# Changing a minibinder against ribosomal protein uL10

The target is the large ribosomal subunit protein uL10 from Bacillota.

Target sequence: MSSNLEAKKQVVEEIKEKIQNSKSVVFVDYKTLTVAEVSALRNKFREANVEYKVYKNTLLRKAFNDLGVTAFDEDLNGPTATAFCPDETTAAKIFAEAVKAMPEKIIPKSAYVDGAYVGKSGLKALAEMPSKEELLAKMLGSMQAPIANFAGVLSNMLRGVVVALNAIAEKKA

Starting binder: MSRLERLRAFRRLVREQFLKARRILKDLAENPEVPPEQRRMHREQLRELEGAYADAEKWFDREEAEILREQ

The two are predicted to dock like this:
């Protein structure tokens, strides 16, 4: 087995581990970014504990296919940047802001969220989801029951939203 | 920032979160590409969201009244 083949196998296993440990994996098309643009984007991901990385599409596809997922086979073409996120929405939100700042350089593609394919329009909807974390960070002392209940309702709706977004994406496919 | 100003800023954040969630659930509940049983679930989620927001607003009303009474 050549060292080149072994290196590729290692990268595929690395990607598989990241997919399995992430709540969401978000893909965007990108064009050449300036040093300042790359630095700013990486800083936002770093601050949010989201891993942003560029992998070869063939290795990404292989990793997903090894996990039994072929839904991204056509999506993983062209220059692709990938974010591995511990929650359903943070990476989508960061990319949505990046799209606003660099509209011709970063274009949303799709996402793998809680085991489900989410298309481009669903990715936009995820970016617009309310932020339970922001609400809790702004609380004025001890959590009060009406506010706690409201935050819980926001959190509880996420799974159903992802299921609906997946259904929309599958119908269009 | 005064206690009242902080409370009002927080109230505004809760309202913004509510409006975002309401828009998403409403859109999904009315989208024919979403299965009928899922659309029904989103209508129920919407009712639950509206109830929780109404309770939060009552809490904000009481807290503002309390702060104003102390001034």
């Amino acid at each position: 087995m050549s060292s080149n083949l072994e290196a590729k196998k290692q990268v595929v296993e690395e990607i598989k581990e990241k997919i399995q440990n992430s709540k969401s994996v978000v893909f965007v098309d990108y064009k050449t970014l300036t040093v300042a643009e790359v630095s700013a984007l990486r800083n936002k991901f770093r601050e949010a504990n989201v891993e942003y990385k560029v992998y070869k599409n063939t290795l990404l596809r292989k990793a997903f296919n090894d996990l039994g997922v072929t839904a991204f086979d056509e999506d993983l073409n062209g220059p692709t940047a990938t974010a591995f996120c511990p929650d359903e929405t943070t990476a989508a939100k960061i990319f949505a802001e990046a799209v606003k700042a660099m509209p011709e350089k970063i274009i949303p593609k799709s996402a793998y969220v809680d085991g489900a394919y989410v298309g481009k329009s669903g990715l936009k909807a995820l970016a617009e989801m309310p932020s339970k974390e922001e609400l809790l960070a702004k609380m004025l002392g001890s959590m009060q029951a009406p506010i706690a209940n409201f935050a819980g309702v926001l959190s509880n709706m996420l799974r159903g939203v992802v299921v609906a977004l997946n259904a929309i994406a599958e119908k269009k496919a | 920032m005064s206690r009242l100003e902080r409370l009002r800023a927080f109230r505004r954040l809760v309202r913004e979160q509510f409006l975002k969630a309401r828009r998403i659930l409403k859109d999904l509940a009315e989208n024919p590409e979403v299965p009928p049983e899922q659309r029904r679930m989103h209508r129920e989620q919407l009712r639950e969201l509206e109830g929780a927001y109404a309770d939060a607003e009552k809490w904000f009303d009481r807290e503002e009244a309390e702060i104003l009474r102390e001034q």

All structures and binding outcomes here come from computer prediction rather than measurement.

## Trial 1

What do Q17N and R23K do in the binder's first helix? They are predicted to be harmless, and the starting design remains the reference. Asn17 keeps Gln17's contacts with target Pro130 and Phe150 and its hydrogen bond to the Ser131 backbone, and also reaches Leu135. Lys23 loses the salt bridge that Arg23 makes with target Glu128, which suggests that the bridge is dispensable.

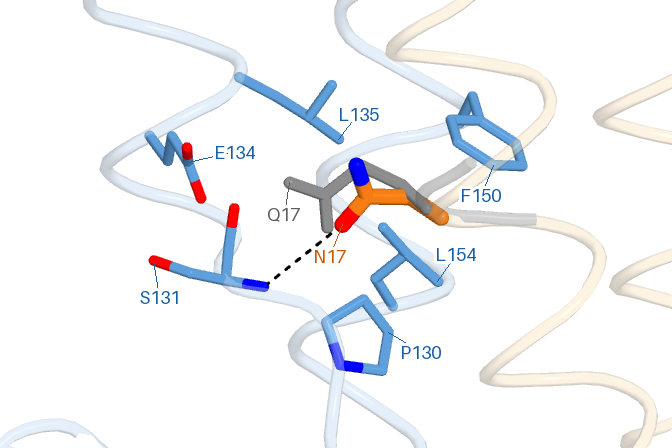
Q17N near target Pro130, Ser131, Leu135 and Phe150, with the old side chain gray, the new one orange and target residues blue. Dashes in these pictures mark polar contacts in a single prediction; the text goes by what most predictions agree on, which may be fewer bonds.

## Trial 2

How does the binder take E33R in its loop and L49Y in its second helix? The pair is predicted to be very harmful, leaving no reliable pose. In the reference, Glu33 touches target Lys171, while Leu49 rests on target Phe150 and Val153. Arginine may be repelled by the lysine, and tyrosine may fit the hydrophobic patch poorly, but the effects cannot be separated.

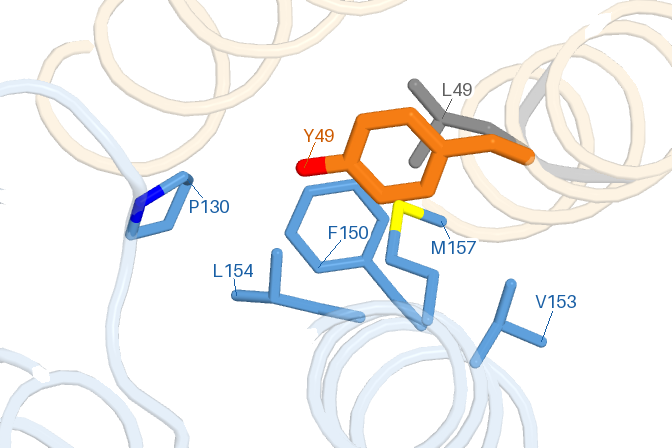
L49Y beside target Phe150, Val153, Leu154 and Met157.

## Trial 3

What follows from F18M and R23L, both in the first helix? Great harm is predicted, and the binder's placement becomes uncertain. Methionine removes the ring that binder Phe18 sets against target Phe150, and leucine cannot form a salt bridge with target Glu128. Since trial 1 tolerates losing that bridge, the missing ring is the likelier cause, though leucine could bring problems of its own.

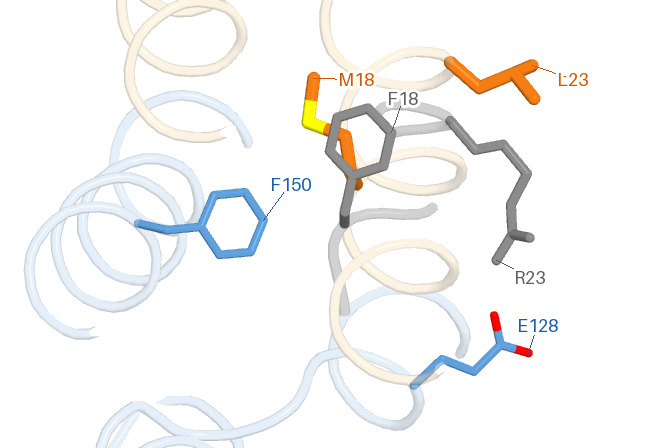
F18M and R23L with target Glu128 and Phe150.

## Trial 4

What happens with a valine in each helix, Q17V and L49V? This is predicted to be severely harmful, and no convincing complex forms. Binder Gln17 and Leu49 both touch target Phe150 in the reference. Valine is shorter than either and less suited to helices, so it may weaken both the packing and the fold.

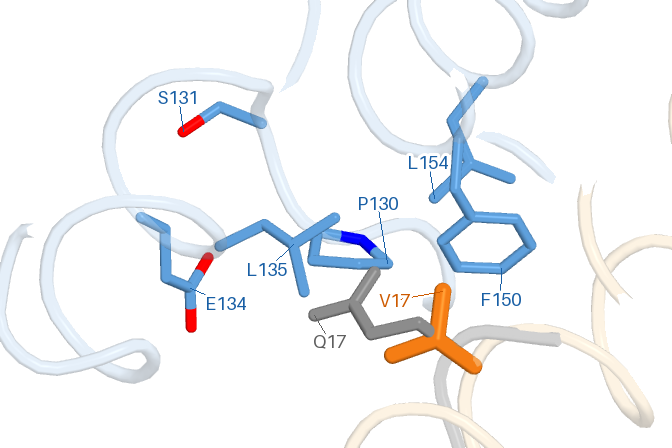
Q17V among target Pro130, Ser131, Leu135 and Phe150.

## Trial 5

Do Q38H and H42F suit the second helix? They are predicted to be harmful, so the reference stands. Binder Gln38 hydrogen-bonds to the backbone of target Gly160, whereas His38 only grazes Val163, Ala164 and Ala167. Phe42 keeps His42's contacts with target Gly160 and Ala164 and adds Val161.

Elsewhere, binder Ile24 trades target Val161 for Met157, and binder Leu28 loses Ala164. The new rings may be displacing the neighboring helix.

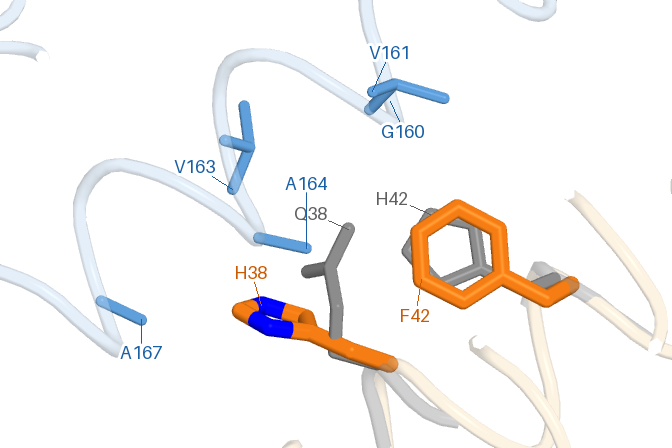
Q38H and H42F facing target Gly160, Val161, Val163, Ala164 and Ala167.

## Trial 6

How do Y53Q and A56E fare farther along that helix? The prediction is that they are highly harmful, with no dependable pose. Binder Tyr53 lies against target Phe150, and Ala56 just brushes target Pro146 and Ile147. Losing an aromatic ring and placing a charge beside these nonpolar residues could each be costly.

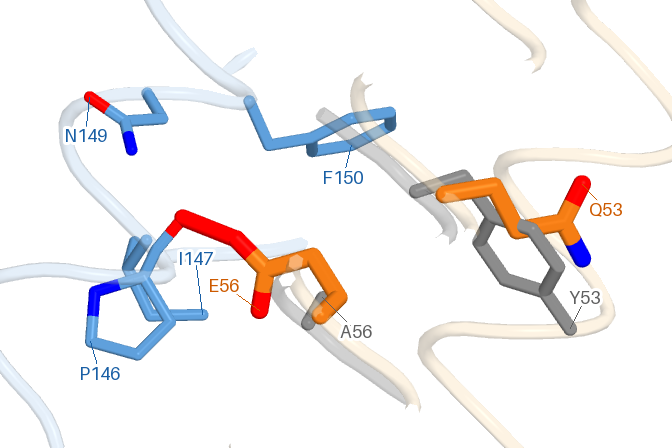
Y53Q and A56E near target Pro146, Ile147, Asn149 and Phe150.

## Trial 7

What comes of F10Q and Q17D in the first helix? Together they are predicted to be helpful, and this design becomes the reference. Binder Phe10 touches target Leu135, Lys138, Met139, Leu140 and Ile147, but Gln10 keeps only Met139. Asp17 stays on target Pro130 and Phe150 without the hydrogen bond to Ser131.

Meanwhile, binder Lys20 gains target Pro130, Ile24 gains Glu128 and Gln38 gains Ala164, as binder Leu7 and Leu13 shed contacts. The helix may settle differently, but the contacts do not clearly explain the gain or credit either change.

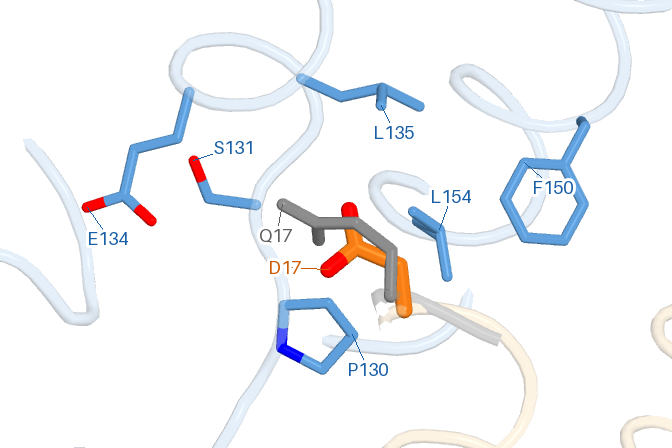
Q17D beside target Pro130, Ser131, Leu135 and Phe150.

## Trial 8

Does it matter if the first helix takes V14L and the second E48R? The changes are predicted to be harmless but bring no gain, and are not kept. Binder Leu14 covers target Ile147 and Phe150 as Val14 does, preserving a hydrophobic match. Arg48 has only a glancing contact with target Val153, where Glu48 packs, and binder Asp17 slips off target Phe150. Position 48 appears undemanding about charge.

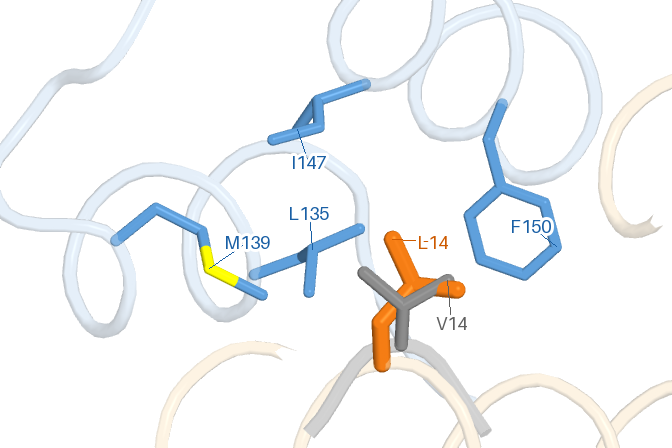
V14L with target Leu135, Met139, Ile147 and Phe150.

## Trial 9

What is the effect of L13W and L28S in the first helix? They are predicted to be strongly harmful, and the pose can no longer be trusted. Binder Leu13 leans on target Lys138, where tryptophan may be too bulky. Binder Leu28 covers target Val161 and Ala164, a nonpolar surface that small, polar serine probably fits badly.

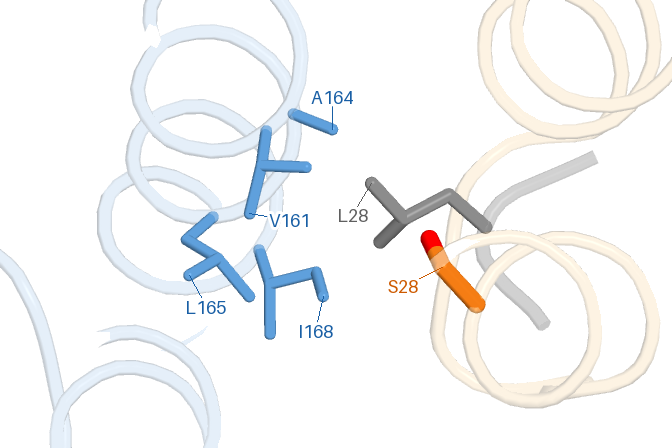
L28S opposite target Val161, Ala164, Leu165 and Ile168.

## Trial 10

How about E33D in the loop with Q45Y in the second helix? This pair is predicted to be helpful and joins F10Q and Q17D in the new reference. Binder Asp33 retains Glu33's negative charge beside target Lys171 and also touches Ile168. Tyr45 keeps Gln45's contact with target Met157 and extends over Gly160, whose lack of a side chain may leave room for a ring.

Binder Asn31, His42 and Leu49 gain target Ile168, Val161 and Met157, respectively. Some contacts go, including binder Gln38's hydrogen bond to target Gly160. Better packing along this target helix plausibly outweighs the losses, though neither change is tested alone.

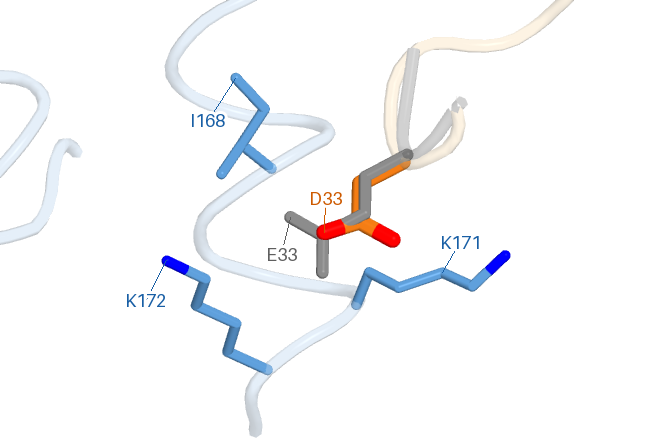
E33D near target Ile168, Lys171 and Lys172.

## Trial 11

What do E48R and L49E do side by side in the second helix? They are predicted to be very harmful. Binder Arg48 again only skims target Val153. Glu49 keeps Leu49's contacts with target Phe150 and Met157 and adds Val153 and Leu154, but puts a charge among hydrophobic side chains. Because E48R is tolerated in trial 8, suspicion falls mainly on L49E.

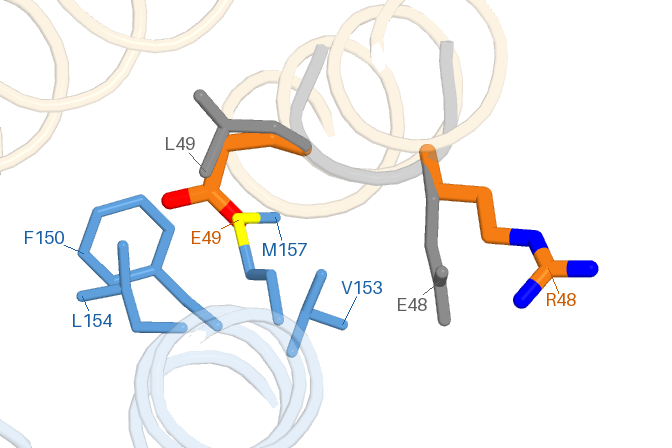
E48R and L49E against target Phe150, Val153, Leu154 and Met157.

## Trial 12

What if the loop takes D33W and the second helix L49F? Severe harm is predicted. Binder Trp33 adds target Lys172 to Ile168 and Lys171, but gives up the negative charge beside those lysines. Phe49 adds target Val153 and Leu154 to Leu49's contacts, while binder His42 loses target Val161. The wider contacts do not explain the result, though lost charge pairing or a poorer fit might.

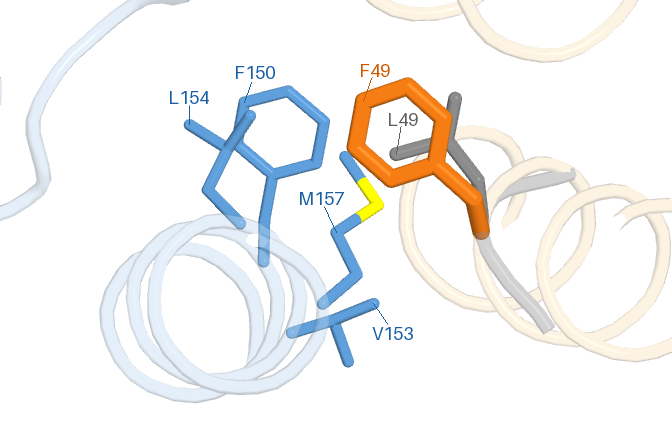
L49F among target Phe150, Val153, Leu154 and Met157.

## Trial 13

How does the design respond to D17Y in the first helix and D33P in the loop? The combination is predicted to be highly harmful and yields no credible pose. Tyrosine may crowd target Pro130 and Phe150, which binder Asp17 touches. Proline constrains the loop and removes Asp33's charge near target Lys171. Either could be responsible.

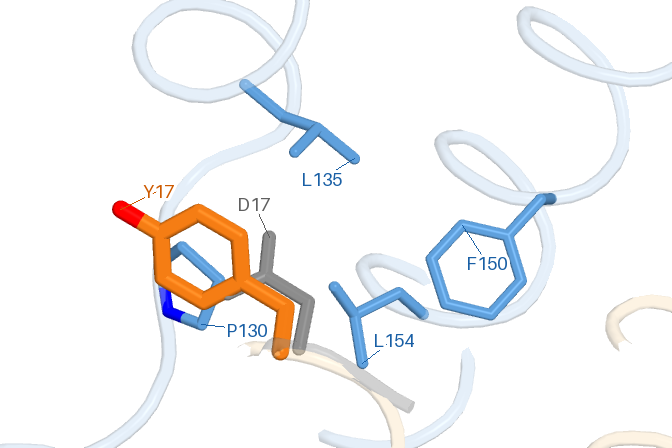
D17Y next to target Pro130, Leu135, Phe150 and Leu154.

## Trial 14

Can the first helix exchange side chains through F18L and L28F? The swap is predicted to be strongly harmful, leaving the binder without a well-defined position. Binder position 18 loses its ring against target Phe150, while position 28 gains one where leucine meets target Val161 and Ala164. Both remain hydrophobic, so shape probably matters at one site or both.

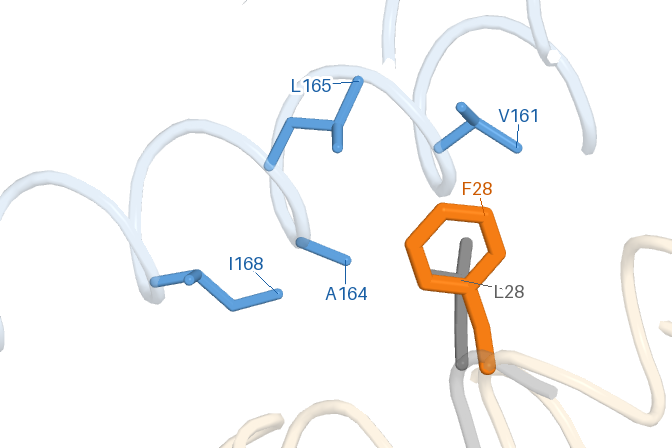
L28F facing target Val161, Ala164, Leu165 and Ile168.

## Trial 15

What do Q10R in the first helix and P35A in the loop contribute? They are predicted to be harmless, and the reference is unchanged. Binder Arg10 touches target Met139 as Gln10 does, and adds hydrogen bonds to the backbones of Met139 and Ser142 and to the Ser142 side chain. Ala35 loses Pro35's contact with target Ala167. These effects may cancel, or both may be minor.

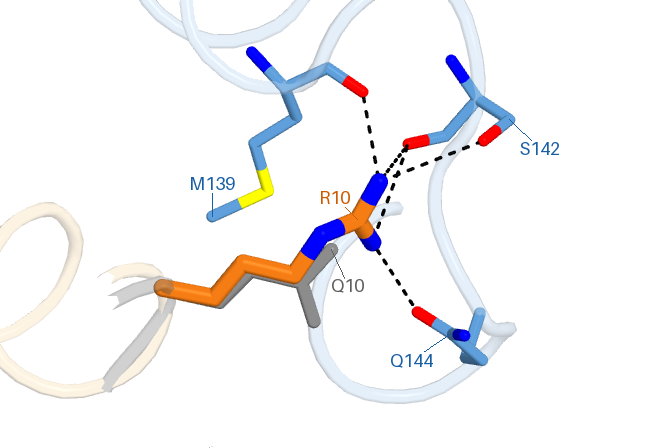
Q10R with target Met139, Ser142 and Gln144.

## What this target wants from a binder

The best design comes from trial 10 and carries F10Q, Q17D, E33D and Q45Y. It is predicted to be far better than the start, with a confidently modelled interface.

Final binder: MSRLERLRAQRRLVREDFLKARRILKDLAENPDVPPEQRRMHREYLRELEGAYADAEKWFDREEAEILREQ

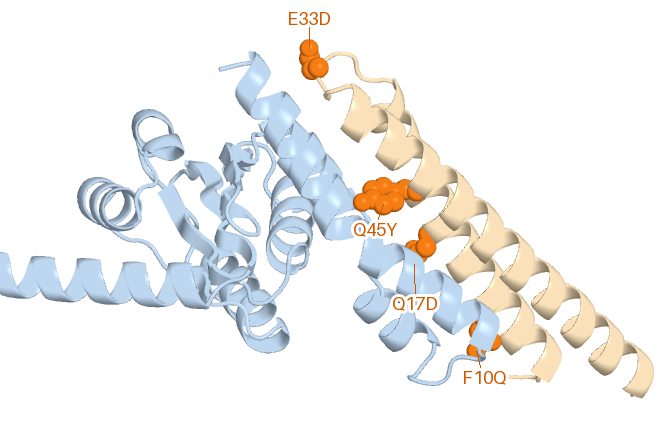
The final complex, with the target pale blue, the binder pale orange and side chains that differ from the start as orange spheres.

The predictions favor a well-fitted hydrophobic core. Binder Val14, Phe18, Leu49, Ala52 and Tyr53 surround target Phe150, while binder Trp59 and Phe60 cover target Ile147. Binder Leu25, Tyr45 and Leu49 meet target Met157, and binder Leu28 meets target Val161 and Ala164. Keeping aromatic rings at binder positions 18 and 53 and leucines at 28 and 49 looks safest, since every design replacing them fares much worse.

Around that core, the predictions favor binder side chains that are polar at 10, compact and polar at 17, acidic at 33 near target Lys171, and aromatic at 45 over target Gly160. Binder positions 14, 35 and 48 tolerate the changes tried.

They disfavor charges at binder positions 49 and 56, tryptophan at 13, and the pairing of His38 with Phe42. Added contacts alone do not ensure a better prediction. Because all changes come in pairs, these preferences for single positions remain inferences.